# Designing an antibody Fv against a DUF732 domain-containing protein from Mycobacteriaceae

Target sequence, possibly one domain of the protein: MRKTLTAIALLCLATPWSANAEPSKEDRVKAAFQDAGIPATEHHPAMLAFAVCLQRKAATHDAVVASLRSGDLKTFTKDQVESVVTISEQIWCPATDLK

Starting Fv: VH: QVQLPESGPRLVKPSETLSLTCSVSGESINSKNYAWTWIRQHPGKGLEWIGNIFPRGPPNYSPSLKTRLTISIDTSKNQFYLRLNSATAADTAVYYCARSWQYENDDGNRYGGMDVWGQGTTVTVSS VL: DIVMTQSPLSLPVTPGEPASISCRSSQSLEDGHGFILLDWYLQKPGQSPQLLIYLLSFHASGVPDRFSGSGSGTYFTLKISRVEAEDVGVYYCMQSYQTPSTFGQGTKVEIK

Predicted complex (target, then binder):
């Protein structure tokens, strides 16, 4: 199977498929959570990122991490919660929401 | 702290205009991330969403009230307003203002819940 | 308009016991991005409503973890793992998926 690659190569220039179109924030957050090893939950990644951003309007990064660790993400490790908050801030949150 | 006191006449005569003000304190009403919402509750009944307004967008109205309803905003006074024309006894209720956070999807639809509420003001429509 | 139907409408409870309230929507509350736009509010006697749960299952600030929201499609549940006296009041589900936002009829929780 050359999907292997080369082929494409070739010319798929392309790759300019929908996959090469600018990915949505939803797709970027989902991929970043997967890459960071964040466990699946009943929350879609975009919902979780949005909830982080809502909390960051009123609280610092560290306070939001602490709140999630004691509440909605209490089954996650500290590093997992830290990654969730950091990724959400980087990809989802408007800069004006980060306090 | 953000606070949303409602104010306006408590007694309105039938056929007159019901007019309320929500004064926002503790933050700017001109935030991109919030809509400003009116909700009412008839005596002994549940909650009814009336409408909202975004600082830079058009108001949205409940279809049942749309023909009589105007919601407006004055960012310089940090206030938003409810006007309900041709009031009837059926408009007797407690009126709340609330701050709605929002999510806007790619189709331009806006969604949000109300994380801050005013204390409510009772308006009676009777002769 | 999306109709929200709550059950039960009256729920007498004993402190320390669990309670469960259901909410059904006349159509799915999931948007094209996977959001489930279902909130729960509590109106304690003599008070304004307050947000308890947003986006299906997230806790509003200060809400204790004995409250939990869940569901999918058109059927949603709020559970209280151990009811306390301060939990009395009327609980409302609300969809914010389409304008107009609509509430369920309310579930009155009171001590037996």
């Amino acid at each position: 199977m050359r999907k292997t690659l080369t082929a494409i190569a070739l010319l798929c220039l392309a790759t300019p498929w929908s996959a090469n179109a600018e990915p949505s924030k939803e797709d970027r957050v989902k991929a970043a959570f997967q890459d960071a090893g964040i466990p699946a939950t009943e929350h879609h990644p975009a919902m979780l990122a949005f909830a982080v951003c809502l909390q960051r309007k009123a609280a610092t990064h560290d306070a939001v991490v602490a709140s999630l660790r004691s509440g909605d993400l209490k089954t996650f490790t500290k590093d997992q919660v830290e990654s969730v908050v950091t990724i959400s801030e980087q990809i989802w949150c408007p800069a004006t929401d980060l306090k | 702290q953000v606070q949303l006191p409602e104010s306006g006449p408590r007694l309105v005569k039938p056929s007159e205009t019901l007019s309320l003000t929500c004064s926002v304190s503790g933050e700017s009403i001109n935030s991109k991330n919030y809509a400003w919402t009116w909700i009412r509750q008839h005596p002994g009944k549940g909650l009814e969403w009336i409408g909202n307004i975004f600082p830079r967008g058009p108001p949205n109205y409940s279809p049942s009230l749309k023909t009589r309803l105007t919601i407006s905003i004055d960012t310089s006074k940090n206030q938003f307003y409810l006007r309900l024309n041709s009031a009837t006894a059926a408009d007797t209720a407690v009126y709340y203002c609330a701050r709605s956070w929002q999510y806007e999807n790619d189709d331009g639809n806006r969604y949000g819940g109300m994380d801050v509420w005013g204390q409510g003001t009772t308006v009676t429509v009777s002769s | 308009d999306i109709v929200m139907t709550q059950s039960p409408l009256s729920l007498p409870v004993t402190p320390g016991e669990p309670a469960s309230i259901s909410c059904r929507s006349s159509q799915s509350l999931e948007d094209g991005h996977g959001f489930i736009l279902l909130d729960w509010y509590l109106q304690k006697p003599g008070q304004s409503p307050q947000l308890l749960i947003y986006l299906l299952s997230f806790h509003a600030s200060g809400v204790p973890d004995r409250f939990s929201g869940s569901g999918s499609g058109t059927y949603f549940t709020l559970k209280i793992s151990r009811v306390e006296a301060e939990d009395v009041g009327v609980y409302y589900c609300m969809q914010s998926y389409q304008t107009p936002s609509t509430f369920g009829q309310g579930t009155k929780v009171e001590i037996k």

Every structure and binding effect here comes from computation, not from measurement.

Variant 1. We begin with H:Q102S, L:E30V, L:G32R and L:S57G. (H: and L: mark the heavy and light chains, target residues have no prefix, and each chain is numbered sequentially.) Of the old residues, only L:S57 has a steady contact, a hydrogen bond to H43. Computed binding goes up, and this becomes the working design. H:S102 now hydrogen-bonds through its backbone to K57, while L:G57 only grazes H43 and D72. Nearby, D97 trades a hydrogen bond with H:N33 for a salt bridge with H:K32. The new bonds may explain the gain, but no single swap can take the credit.

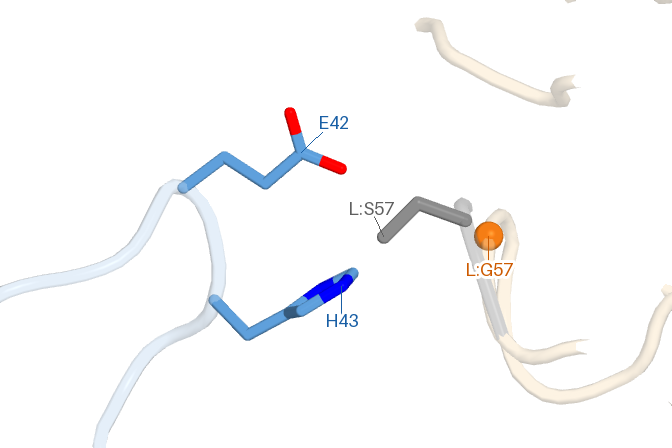
L:S57G beside E42 and H43, with the old side chain gray, the new one orange and target residues blue, as in all close-ups. These views use one predicted model apiece and draw its polar contacts as dashes; the text counts only contacts that most of the models share.

Variant 2. H:G112V adds a side chain in CDR-H3, where the glycine has no steady target contact. The modelled interaction gets stronger, and the swap is kept. The valine rests against L54, probably helping to bury that exposed hydrophobic residue.

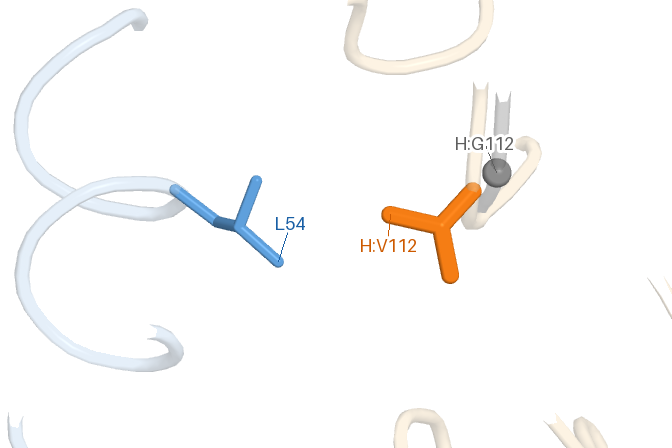
H:G112V beside target L54.

Variant 3. Next come H:N33A, H:Y34G, H:S102I and L:L55Y. In the working design, all three heavy-chain residues hydrogen-bond with K57, H:N33 also holds the D97 backbone, and L:L55 lies against F50, A51 and L54. The variant comes out far behind in the prediction, with no reliable bound arrangement. Stripping the partners of K57 is a plausible cause, though the bulkier tyrosine may contribute.

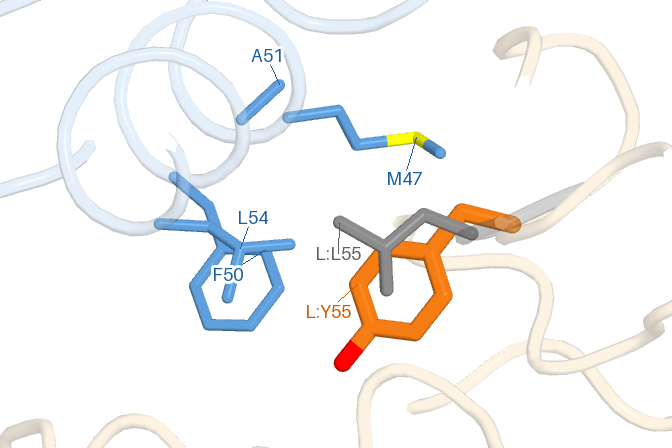
L:L55Y with target M47, F50, A51 and L54.

Variant 4. This one combines H:K32R, H:S102Y, L:F35V and L:G57A. L:F35 nestles among H44, A46, M47, F50 and W92, H:S102 bonds to K57, and the other two only brush the target. Computed binding drops sharply, and the Fv cannot be placed with confidence. Valine probably cannot cover the patch that the phenyl ring does, but the accompanying swaps could matter as much.

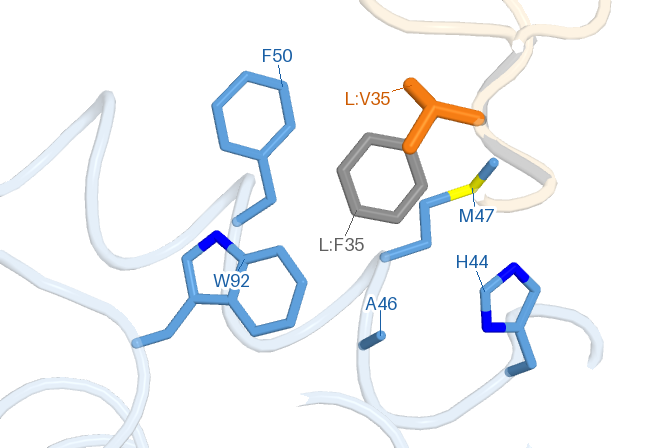
L:F35V, laid onto the earlier design's pose, with H44, A46, M47, F50 and W92.

Variant 5. H:Y34N alone replaces a CDR-H1 tyrosine that lies against K57 and hydrogen-bonds to its backbone. The modelled interaction gets much weaker. Asparagine makes its own hydrogen bond to K57, and H:V112 reaches F50, but the ring's packing is gone. So are the bonds from H:N33 to K57 and D97, and from H:S102 to K57. The ring seems to hold the flexible lysine where its other partners can reach it.

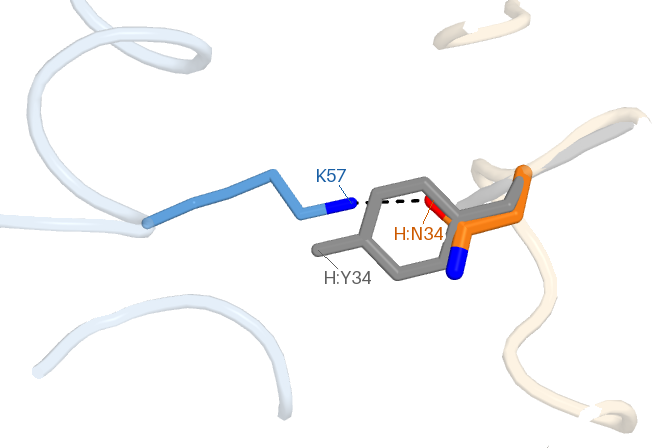
H:Y34N beside K57, with the old binder laid onto the new pose.

Variant 6. The swaps are H:N33H, H:Y103D, L:I36R and L:G57R. H:N33 bonds to K57 and D97, and H:Y103 leans on F50, while L:I36 skims M47 and L:G57 skims H43 and D72. In the prediction this falls far behind, leaving no trustworthy complex to inspect. Putting charges beside F50 and M47 may be costly, since charged groups give up water there with little in return.

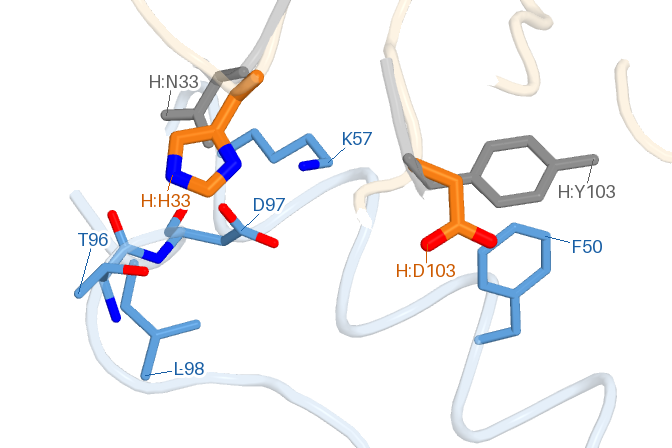
H:N33H and H:Y103D, laid onto the earlier design's pose, with target F50, K57, T96, D97 and L98.

Variant 7. L:G34S changes a CDR-L1 glycine that just reaches H44 and M47. Computed binding is about level, so the working design keeps glycine. Serine does settle against H44, but that contact apparently adds little.

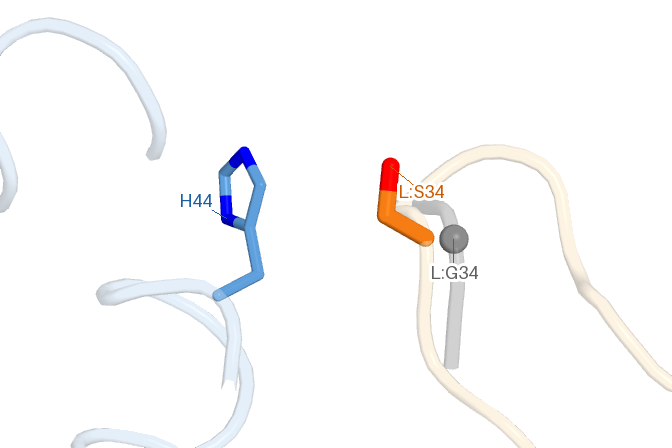
L:G34S beside target H44.

Variant 8. L:F58R replaces a CDR-L2 ring seated against H43, M47, L48 and A51. The modelled interaction weakens greatly, and no dependable binding geometry emerges. This largely nonpolar site probably suits a flat hydrophobic ring much better than a flexible, charged side chain.

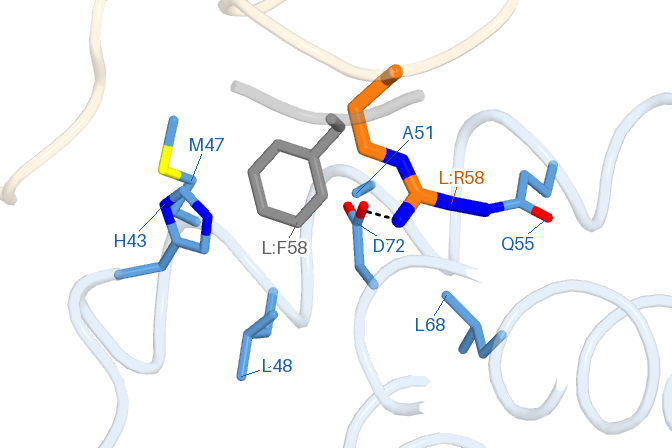
L:F58R with target H43, M47, L48, A51, Q55, L68 and D72.

Variant 9. Now take H:N33L, L:G34A, L:Y54N and L:L55F together. H:N33 bonds to K57 and D97, and L:G34 makes only glancing contact. The framework residue L:Y54 covers A51 and L54 and hydrogen-bonds to Q55, while L:L55 meets F50, A51 and L54. Computed binding goes down steeply, and the Fv's placement is uncertain. Leucine cannot make asparagine's side-chain hydrogen bonds, and losing the tyrosine likely uncovers part of the helix, but these effects cannot be separated.

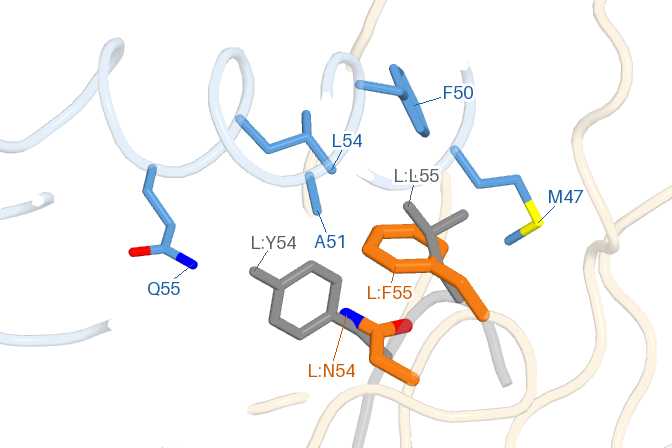
L:L55F and L:Y54N with target M47, F50, A51, L54 and Q55.

Variant 10. L:L56A trims a CDR-L2 leucine that has no lasting contact with the target. It comes out ahead in the prediction and joins the working design. Alanine makes no steady contact either, but its neighbor L:L55 shifts its packing from L54 to M47. The loop may settle differently, though the contacts do not clearly explain the gain.

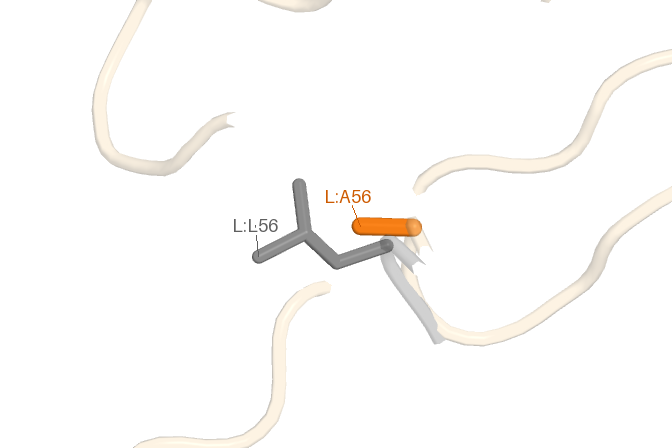
L:L56A, with no target residue close enough to draw.

Variant 11. Here we have H:E27T, H:W101I, H:Y103R and L:F58R. H:E27 forms a salt bridge with K99, and H:W101 presses on L54 and K57 while bonding to the L54 backbone. H:Y103 touches F50, and L:F58 fills its site around M47. The modelled interaction is far weaker, with no credible bound structure. L:F58R already did comparable damage alone, so we learn little about the other three swaps.

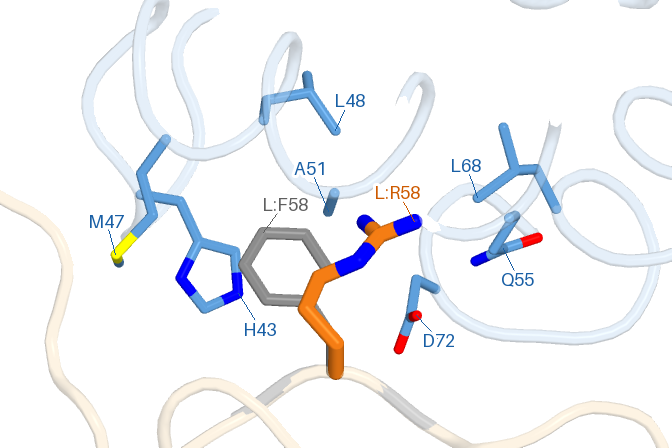
L:F58R, laid onto the earlier design's pose, with target residues including H43, M47, L48 and A51.

Variant 12. L:H33E replaces a histidine that hydrogen-bonds to E26. The prediction is roughly a tie, and histidine stays. The glutamate sits near the like charge of E26, while L:L55 regains contact with L54. Perhaps water screens the repulsion, or the regained packing offsets it.

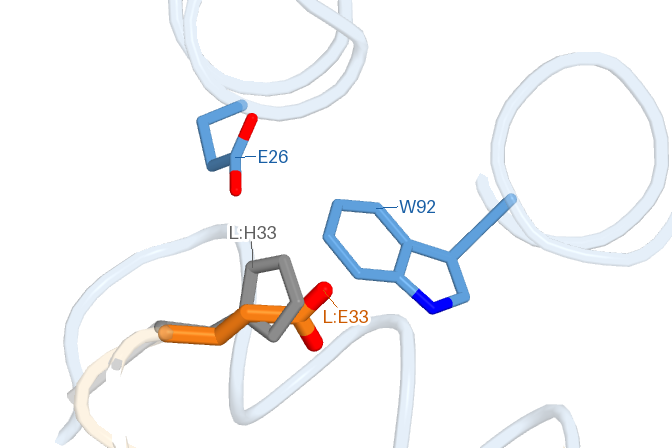
L:H33E with target E26 and W92.

Variant 13. H:S102H enlarges the serine whose backbone bonds to K57. Computed binding falls a long way. Histidine makes no steady contact, and H:K32 loses its bond to the A95 backbone, although L:H33 gains a backbone bond to H44. The original glutamine also lacked the K57 bond, which suggests that a small side chain lets this stretch of backbone approach the lysine.

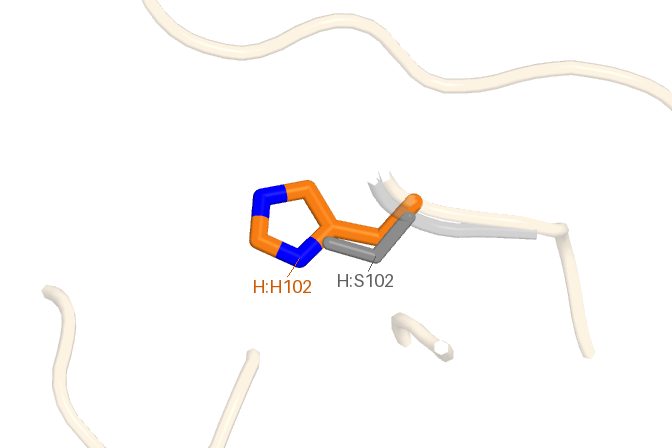
H:S102H, with the old binder laid onto the new pose and no target residue near enough to draw.

Variant 14. L:G34Q puts a longer polar side chain on the glycine that skirts H44 and M47. The modelled interaction hardly changes, and the swap is not carried forward. Like serine, glutamine rests on H44, so the position looks tolerant but unrewarding.

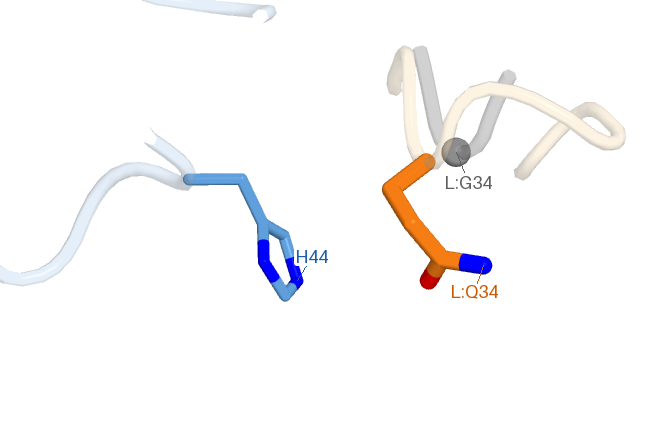
L:G34Q beside target H44.

Variant 15. H:S31R alters a CDR-H1 serine with no steady target partner. This variant comes out behind in the prediction. Arginine bonds to the K57 backbone but lies near the positive K99. H:N33 exchanges its bonds to K57 and D97 for one to the T96 backbone, and H:K32 lets go of A95. Repulsion and the disturbed network probably outweigh the new bonds.

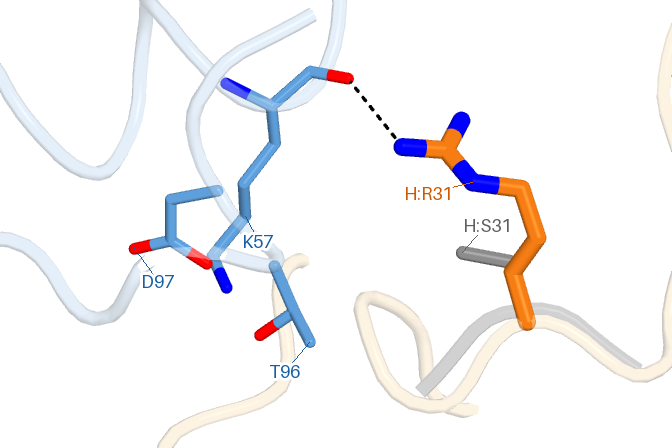
H:S31R with target K57, T96 and D97.

Variant 16. L:F58V puts a small hydrophobic residue in place of the ring against H43, M47, L48 and A51. Computed binding goes far down, and the complex is too uncertain to assign contacts. Taken with the arginine result, this suggests that being nonpolar is not enough, and that the ring's size and shape matter too.

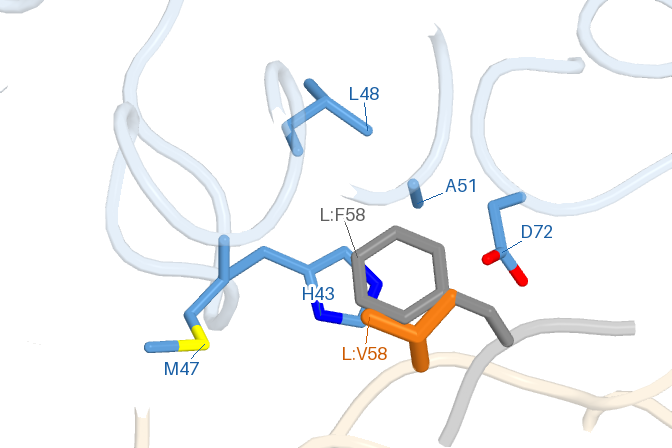
L:F58V with target H43, M47, L48, A51 and D72.

Variant 17. This set is H:N105Y, L:G57S, L:H59R and L:S101H. L:H59 lies against D72 and bonds to it through both backbone and side chain, L:G57 grazes H43 and D72, and the other two have no steady contact. The modelled interaction becomes much weaker. The Fv shifts, and L:R59 rests on G71 instead of holding D72. L:S57 restores the bond to H43, but H:K32, H:N33 and H:Y34 lose their bonds to the target's backbone. Losing the hold on D72 may drive the shift, though no variant isolates it.

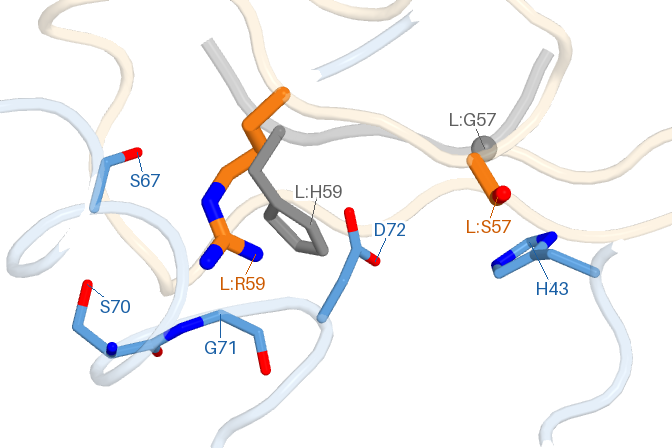
L:H59R and L:G57S with target H43, S67, S70, G71 and D72.

The best design overall is variant 10, which comes out far ahead of the start in the prediction and has a confidently modelled interface. It carries H:Q102S, H:G112V, L:E30V, L:G32R, L:L56A and L:S57G.

Final Fv: VH: QVQLPESGPRLVKPSETLSLTCSVSGESINSKNYAWTWIRQHPGKGLEWIGNIFPRGPPNYSPSLKTRLTISIDTSKNQFYLRLNSATAADTAVYYCARSWSYENDDGNRYVGMDVWGQGTTVTVSS VL: DIVMTQSPLSLPVTPGEPASISCRSSQSLVDRHGFILLDWYLQKPGQSPQLLIYLAGFHASGVPDRFSGSGSGTYFTLKISRVEAEDVGVYYCMQSYQTPSTFGQGTKVEIK

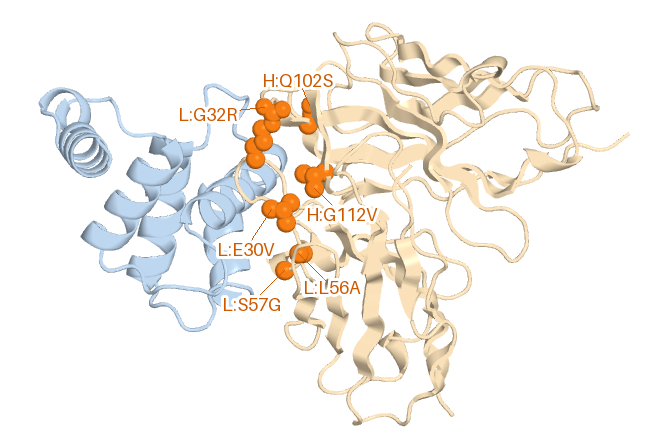
The whole final complex, with the target pale blue, the binder pale orange and side chains that differ from the start as orange spheres.

So what does this target want? The predictions favor aromatic and hydrophobic cover over the helical surface formed by M47, F50, A51 and L54. The clearest case is L:F58, where neither arginine nor valine substitutes for the ring, and H:V112 adds useful packing on L54. L:F35, L:Y54, L:L55, H:W101 and H:Y103 complete the cover, although they are changed only in combinations.

Around that surface, the predictions favor well-placed polar contacts. K57 is held by the ring of H:Y34, the hydrogen bonding of H:N33 and the backbone of a small residue, H:S102. L:H59 pairs with D72, and the acidic H:E27 and L:D65 meet K99 and K74. Alanine is preferred to leucine at L:56, apparently indirectly, while L:33 and L:34 accept the single swaps tried without gain.

For predicted binding, avoid shrinking the central aromatics, putting charge on the nonpolar surface, enlarging H:S102 or bringing a positive charge near K99. A new hydrogen bond seems to be worth little if it unsettles the network already in place.